# Reshaping a minibinder for an aldehyde-activating protein

The target was an aldehyde-activating protein from Alphaproteobacteria, or possibly one domain of it. Its binding site combined strands and loops, with nonpolar side chains lying beside charged ones. All structures and binding effects described here were computed rather than measured.

Target sequence: MPKLSGQCLCGNIAFSTDTEILRAANCHCADCRGATGAAFATLLTVDEDALTITGTPKAYGHKADSGADMEKLFCPDCGSQMFARNSNRPGTLSIRAGVIEQTDEVKPAFNLFGDSKIASTPLDPDLPLFDRMPG

Starting binder, 80 residues: SLVMEILAGGYDDDQKAEKMEEALSGFKALLKKLDAIKASGKQTDDTAALRKETKANIAAHEMYLTDVRLGIRKAKKAAQ

Folding the sequences together gives this model.
């Protein structure tokens, strides 16, 4: 059993990895909300070289407010948003928790961009909430 | 904030990692003491606020330490 695996809604894109999770966080920023149509994103970041992907995701490139080049990777057949790439963290890929089969491995450690959070979205009170990035 | 002082302090990535590791060690030891105070039923408003702040500092330093370590790893790989 791989540590993390999953597929898009239609199954045409799948992934697996045994690598360590480098970061797990909830992001409430407007870009994450707009890209997915969800109230927030939960993202698990891994070394991209250790991630096996089958099928061909399509990428939507855009500029973040930080100036970073971002890519949102999705299934062109069913629309599932699956991955994100950030030019500030080259060689890494973030996996959206919604496509991860091992739900017990989804353990976000903090919340980012609380300034952009939908007011009614519930929060885990034990997790730090940062208005934007920490600091 | 301490994490931002480390990032802005003119240190190379190895030095940044070392300073963040030192800060994390201190915050984690403090959190352990604050967790024990809470578990014993002796938490006050002041120790609860410090516990929340300590957890935020740990998260911030771990997040940026991950970025610093990725930079070190990439530099070593490029030199091979």
């Amino acid at each position: 059993m791989p540590k993390l695996s999953g597929q898009c809604l239609c199954g045409n894109i799948a992934f697996s990895t045994d690598t360590e999770i480098l970061r797990a966080a909830n992001c409430h920023c407007a870009d994450c909300r707009g890209a997915t149509g969800a109230a927030f994103a939960t993202l698990l970041t891994v070394d991209e070289d250790a991630l096996t992907i089958t099928g061909t995701p399509k990428a939507y490139g855009h500029k973040a407010d930080s100036g970073a080049d971002m890519e949102k990777l999705f299934c062109p057949d069913c629309g599932s948003q699956m991955f994100a790439r950030n030019s500030n963290r080259p060689g890494t890929l973030s996996i959206r928790a919604g496509v991860i089969e091992q739900t017990d491995e989804v353990k976000p450690a903090f919340n980012l961009f609380g300034d952009s959070k939908i007011a009614s979205t519930p929060l885990d009170p034990d997790l730090p909430l940062f208005d934007r990035m920490p600091g | 904030s301490l994490v931002m002082e480390i990032l802005a302090g003119g240190y190379d990535d190895d030095q940044k990692a070392e300073k963040m590791e030192e800060a994390l060690s201190g915050f984690k030891a403090l959190l352990k003491k604050l967790d024990a105070i809470k578990a014993s039923g002796k938490q006050t408003d002041d120790t609860a606020a410090l516990r929340k702040e300590t957890k935020a500092n740990i998260a911030a330093h771990e997040m940026y330490l991950t970025d610093v370590r990725l930079g070190i790893r990439k530099a070593k790989k490029a030199a091979q």

The binder engaged mainly through helix 3. Its Ala56, Ala59, Ala60, Met63 and Tyr64 covered a nonpolar patch formed by target Phe110, Phe130, Met133 and Pro134. Farther along, binder Asp67 made salt bridges with target Arg23 and Arg89. Below, residues belong to the binder unless assigned to the target.

## Mutant 1: Ala59Met, Asp67Val and Arg73Asp

Modeling suggested that with Ala59Met, Asp67Val and Arg73Asp, the binder lost much of its affinity. No reliable pose emerged. Methionine may have crowded target Phe110 and Phe130, while valine could not preserve the salt bridges of Asp67. Arg73 had only grazed target Glu20. The starting design remained the running best.

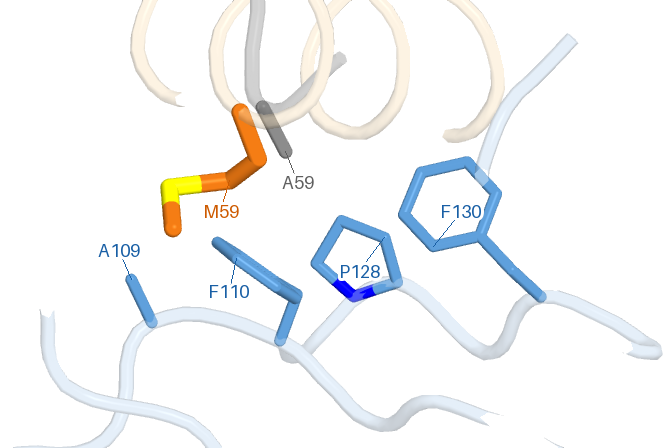
Ala59Met is laid onto the earlier pose, with the old side chain gray, the new one orange, and target Ala109, Phe110, Pro128 and Phe130 blue. Throughout, dashed lines are the polar contacts of just the one model drawn; the text goes by what most predictions agree on, which may be fewer bonds.

## Mutant 2: Met63Phe and Asp67Gln

In the predictions, Met63Phe with Asp67Gln appeared to boost binding. Phe63 kept methionine's contacts with target Arg23, Phe110, Met133 and Pro134 and added target Arg89. An aromatic ring plausibly suited both the nonpolar patch and the flat ends of the arginines.

Gln67 gave up the salt bridges but still lay against target Arg89 and hydrogen-bonded to the backbone of target Pro90. Meanwhile, Lys74 gained a salt bridge with target Asp49 and contact with target Gly91. Both replacements were carried forward, their separate contributions unknown.

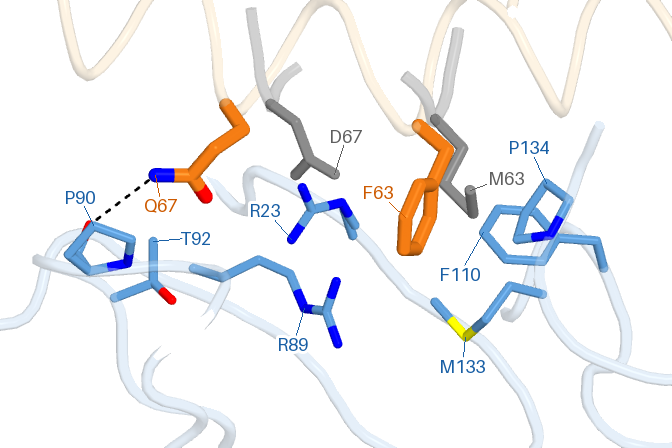
Met63Phe and Asp67Gln are shown with target Arg23, Arg89, Pro90, Phe110, Met133 and Pro134.

## Mutant 3: Lys55Ile and Phe63Trp

Lys55Ile with Phe63Trp was a large predicted regression from the running best. Ile55 traded a hydrogen bond to the backbone of target Asp126 for packing against target Pro128. Trp63 kept phenylalanine's partners and also reached target Leu112. The contacts did not readily explain so large a loss, though the bigger ring may have fitted poorly. Neither replacement was kept.

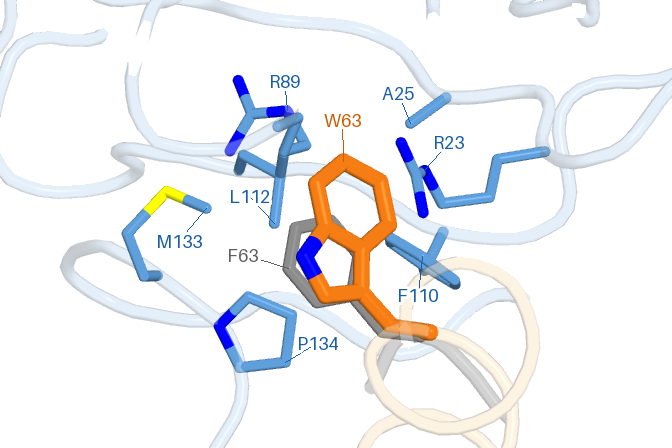
Phe63Trp is shown with target Arg23, Arg89, Phe110, Leu112, Met133 and Pro134.

## Mutant 4: Ala56Tyr, Phe63Gln and Gln67Trp

The Ala56Tyr, Phe63Gln and Gln67Trp mutant lost a great deal of predicted affinity and was discarded. It could not be placed on the target with confidence. Glutamine removed the central ring, while bulky aromatics replaced an alanine against target Phe130 and the amide bonded to target Pro90. Any of these could have spoiled the fit.

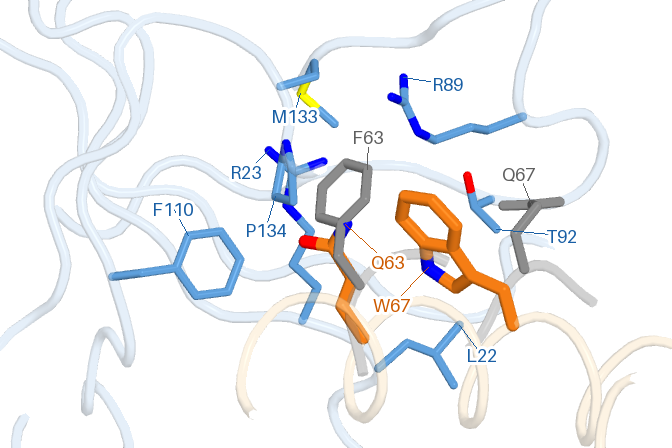
Phe63Gln and Gln67Trp are shown with target Leu22, Arg23, Arg89, Thr92 and Phe110.

## Mutant 5: Lys38Val, Ala59Val and Gly71Leu

Lys38Val, Ala59Val and Gly71Leu were evaluated together, and the predicted effect on binding was favorable. Val59 retained target Phe110 and Phe130 and added target Pro128, perhaps filling spare room. Leu71 brushed target Pro90 where glycine had made no steady contact, and may also have stabilized the helix. Position 38, on helix 2, had no lasting contact before or after.

All three were carried forward, despite the loss of hydrogen bonds from Lys55 to target Asp126 and from the Phe63 backbone to target Arg23. Those bonds therefore seemed dispensable.

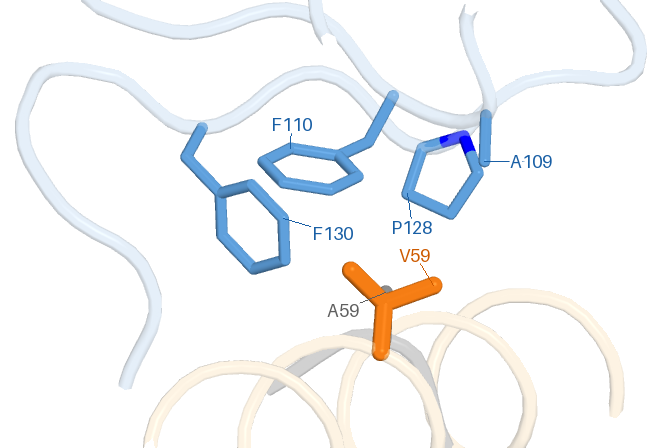
Ala59Val is shown with target Ala109, Phe110, Pro128 and Phe130.

## Mutant 6: Val59Leu and Tyr64Met

Under Val59Leu and Tyr64Met, predicted binding was far worse, and the pair was dropped. Without a dependable pose, only the old contacts offered clues. Leucine may have been too long for valine's place among target Phe110, Pro128 and Phe130. Tyr64 had rested on target Pro134 and hydrogen-bonded to its backbone, a dual role that methionine was unlikely to fill.

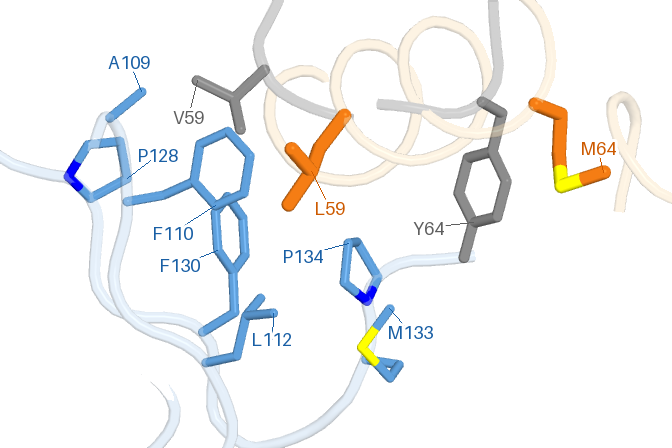
Val59Leu and Tyr64Met are shown with target Phe110, Pro128, Phe130, Met133 and Pro134.

## Mutant 7: Thr66Phe and Leu70Tyr

Modeling suggested that Thr66Phe with Leu70Tyr sharply reduced affinity. Thr66 had only skimmed target Leu22 and Arg23, whereas Phe66 pressed against both and against target Arg89. Tyr70 exchanged leucine's contact with target Asp47 for target Leu22, Pro90, Gly91 and Thr92.

Elsewhere, Phe63 lost target Arg89, Gln67 lost its bond to target Pro90, and Lys74 lost a salt bridge it had by then formed with target Asp47. The new rings may have displaced more useful interactions, and neither was kept.

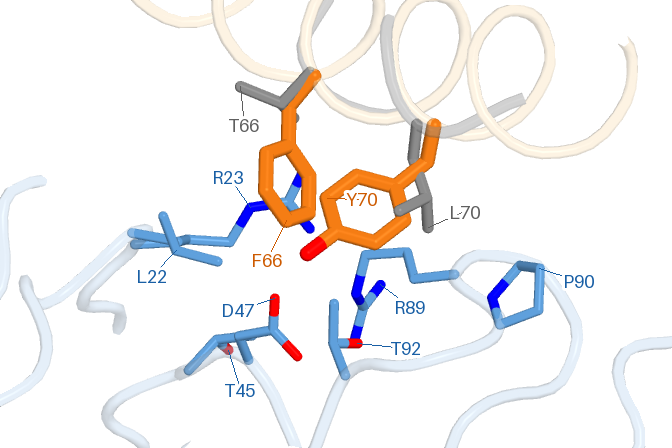
Thr66Phe and Leu70Tyr are shown near target Leu22, Arg23, Asp47, Arg89 and Pro90, with the old binder laid onto the new pose.

## Mutant 8: Phe63Glu and Tyr64Met

In the calculations, Phe63Glu with Tyr64Met appeared to compromise binding severely. No convincing complex resulted. Both rings that had met target Pro134 were gone, and burying glutamate beside target Phe110 and Met133 would probably be costly even with arginines nearby. The running best stood.

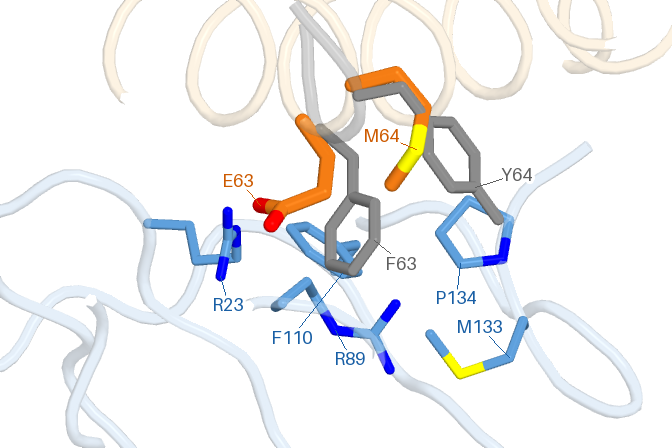
Phe63Glu and Tyr64Met are laid onto the earlier pose beside target Arg23, Arg89, Phe110, Met133 and Pro134.

## Mutant 9: Ser1Glu, Leu70Phe and Lys74Glu

Ser1Glu, Leu70Phe and Lys74Glu marked a steep computed decline from the running best and were set aside. The binder adopted a different pose, with position 70 meeting target Asp131 instead of target Asp47. Glu1 lost serine's faint contact with target Gly135. Glu74 made no steady contact, whereas lysine had paired with target Asp47 and Asp49. Repulsion from those acids plausibly contributed to the shift.

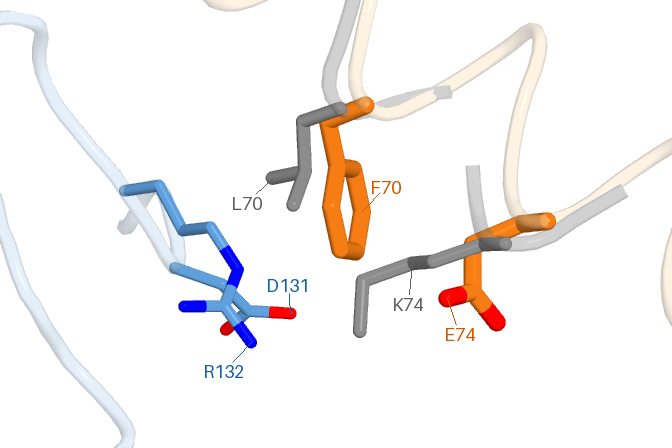
Leu70Phe and Lys74Glu are shown near target Asp131 and Arg132, with the old binder laid onto the new pose.

## Mutant 10: Phe63Glu and Gln67Leu

The Phe63Glu and Gln67Leu mutant lost much of its modeled affinity and was not retained. Its placement was uncertain. Glutamate again put charge where a ring had packed, and leucine's side chain could not supply the hydrogen bond to target Pro90. Either could have contributed.

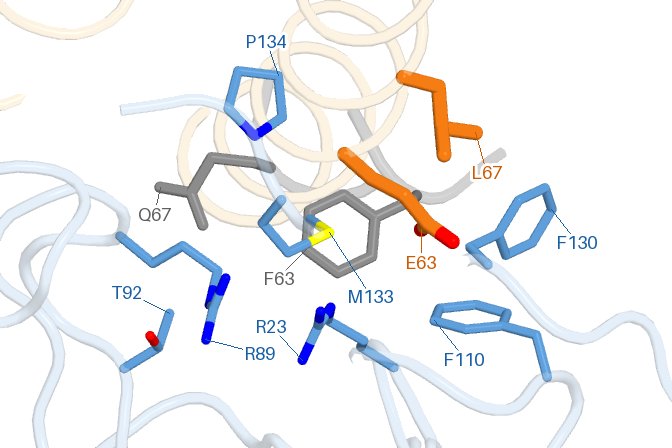
Phe63Glu and Gln67Leu are shown with target Arg23, Arg89, Thr92, Phe110 and Met133.

## Mutant 11: Ala60Leu, Leu71Gln and Arg73Tyr

When Ala60Leu, Leu71Gln and Arg73Tyr were evaluated, the prediction was strongly unfavorable. No trustworthy pose was found. Ala60 had sat directly against target Pro134, while Leu71 made little contact and Arg73 none that lasted. Crowding at position 60 was thus a reasonable but unproven explanation. None of the three was kept.

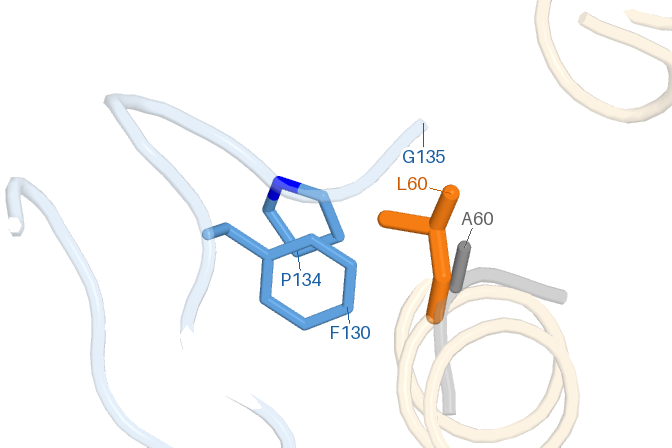
Ala60Leu is laid onto the earlier pose beside target Phe130, Pro134 and Gly135.

## Mutant 12: Thr66Ser and Val68Thr

Under Thr66Ser and Val68Thr, predicted binding was better. Where threonine had made only glancing contacts, Ser66 settled against target Leu22 and hydrogen-bonded to target Arg23. Gln67 gained a hydrogen bond to the same arginine. Removing a methyl group may have let the hydroxyl approach more favorably. Position 68 had no steady contact in either form, though an indirect effect remained possible. Both replacements joined the running best.

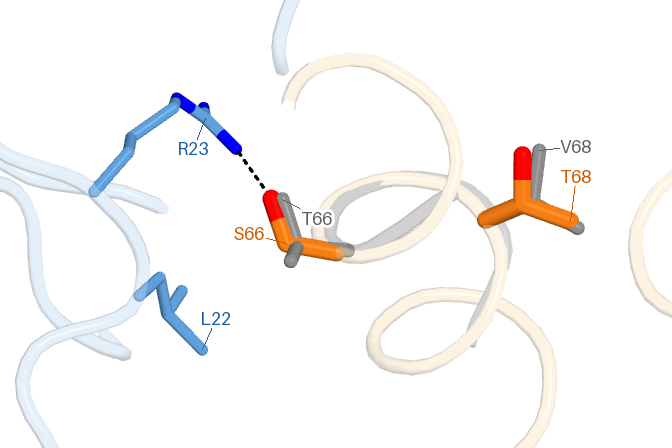
Thr66Ser and Val68Thr are shown with target Leu22 and Arg23.

## Mutant 13: Phe63Tyr and Leu70Arg

In the models, Phe63Tyr with Leu70Arg appeared to weaken binding greatly, and both were rejected. No reliable pose was available to explain why. Tyrosine's hydroxyl may have lacked room or a partner near target Phe110 and Met133. Alternatively, arginine may have fitted poorly in leucine's place, despite the opposite charge of target Asp47.

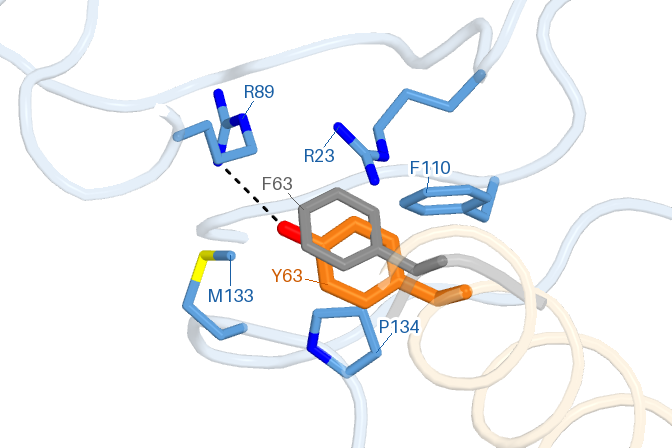
Phe63Tyr is shown with target Arg23, Arg89, Phe110, Met133 and Pro134.

## Mutant 14: Ser66Val and Gln67Thr

Ser66Val with Gln67Thr was a predicted step down from the running best. Val66 still touched target Leu22 but lost the hydrogen bond to target Arg23. Thr67 kept its interactions with target Arg23 and Arg89 but lost the bond to target Pro90, probably because it was shorter. The Phe63 backbone regained its bond to target Arg23, apparently without compensating. The pair was dropped.

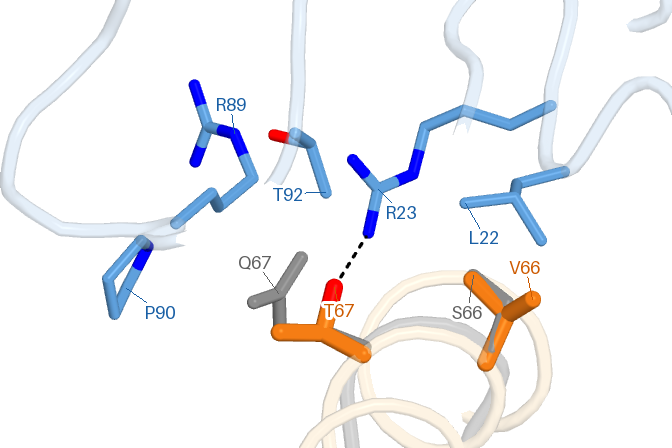
Ser66Val and Gln67Thr are shown with target Leu22, Arg23, Arg89, Pro90 and Thr92.

## Mutant 15: Ser1Tyr and Tyr64Val

The Ser1Tyr and Tyr64Val mutant suffered a large loss of predicted affinity and was discarded. Val64 lost both the packing and the hydrogen bond with target Pro134 and merely grazed target Gly135. Positions 1 and 4 lost contact with that glycine, although Leu70 picked up target Gly91. A looser hold on the target's C-terminal end was a likely cause.

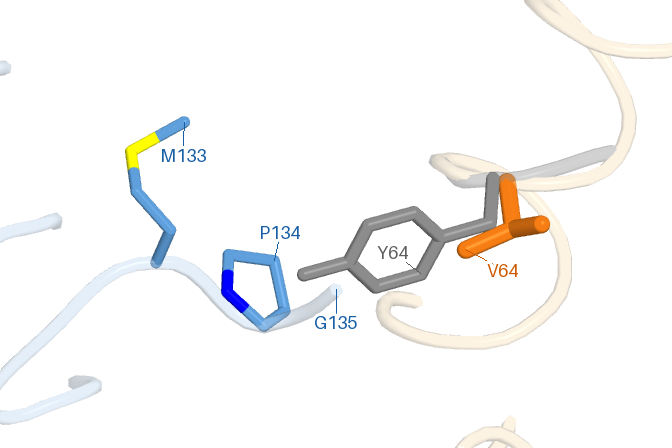
Tyr64Val is shown with target Met133, Pro134 and Gly135.

## Mutant 16: Val59Ala and Ser66Pro

Val59Ala and Ser66Pro were assessed together, and the computed effect was unfavorable. Ala59 retained valine's partners. Pro66 still met target Leu22, but neither it nor Gln67 hydrogen-bonded to target Arg23. Ala56 lost target Phe130, Phe63 exchanged target Arg89 for target Leu112, and Ser1 settled against target Gly135. Proline may have distorted helix 3, though its effect was not isolated. Neither replacement was kept.

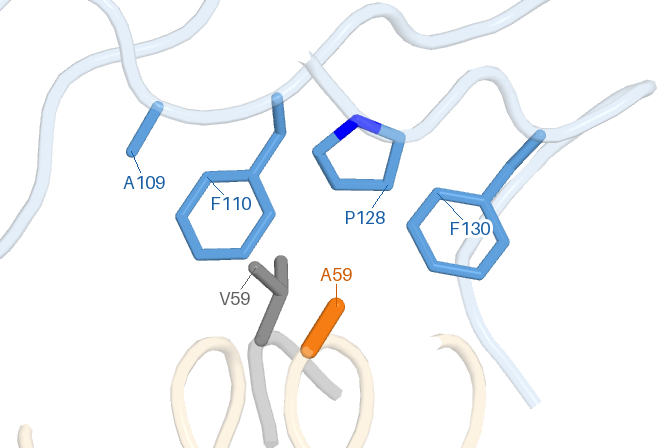
Val59Ala is shown with target Ala109, Phe110, Pro128 and Phe130.

## The final design

Mutant 12 was the best overall, with a confidently modeled interface and far better predicted binding than the start. It carried Lys38Val, Ala59Val, Met63Phe, Thr66Ser, Asp67Gln, Val68Thr and Gly71Leu.

Final sequence: SLVMEILAGGYDDDQKAEKMEEALSGFKALLKKLDAIVASGKQTDDTAALRKETKANIVAHEFYLSQTRLLIRKAKKAAQ

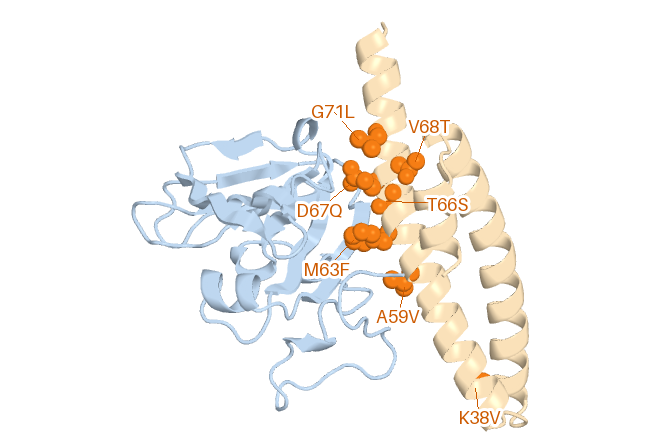
The whole final complex is shown with the target pale blue, the binder pale orange, and side chains that differ from the start as orange spheres.

## What this target wants from a binder

The predictions favored a helix with closely sized nonpolar residues over target Phe110, Pro128, Phe130, Met133 and Pro134. This meant phenylalanine at 63, valine at 59 and small alanines at 56 and 60, with Tyr64 both packing against and hydrogen-bonding to target Pro134.

Farther along, they favored neutral polar groups: a small serine at 66 for target Arg23, and a glutamine at 67 long enough to reach both that arginine and the backbone of target Pro90. Leu70 rested against target Asp47, and positively charged Lys74 paired with target Asp47 and Asp49.

The predictions disfavored mutants with larger or more polar residues at 63, no tyrosine at 64, extra bulk at 56, 59, 60, 66 or 70, lost hydrogen bonding at 66 and 67, or a negative charge at 74. Because every mutant combined replacements, these individual preferences remained inferences.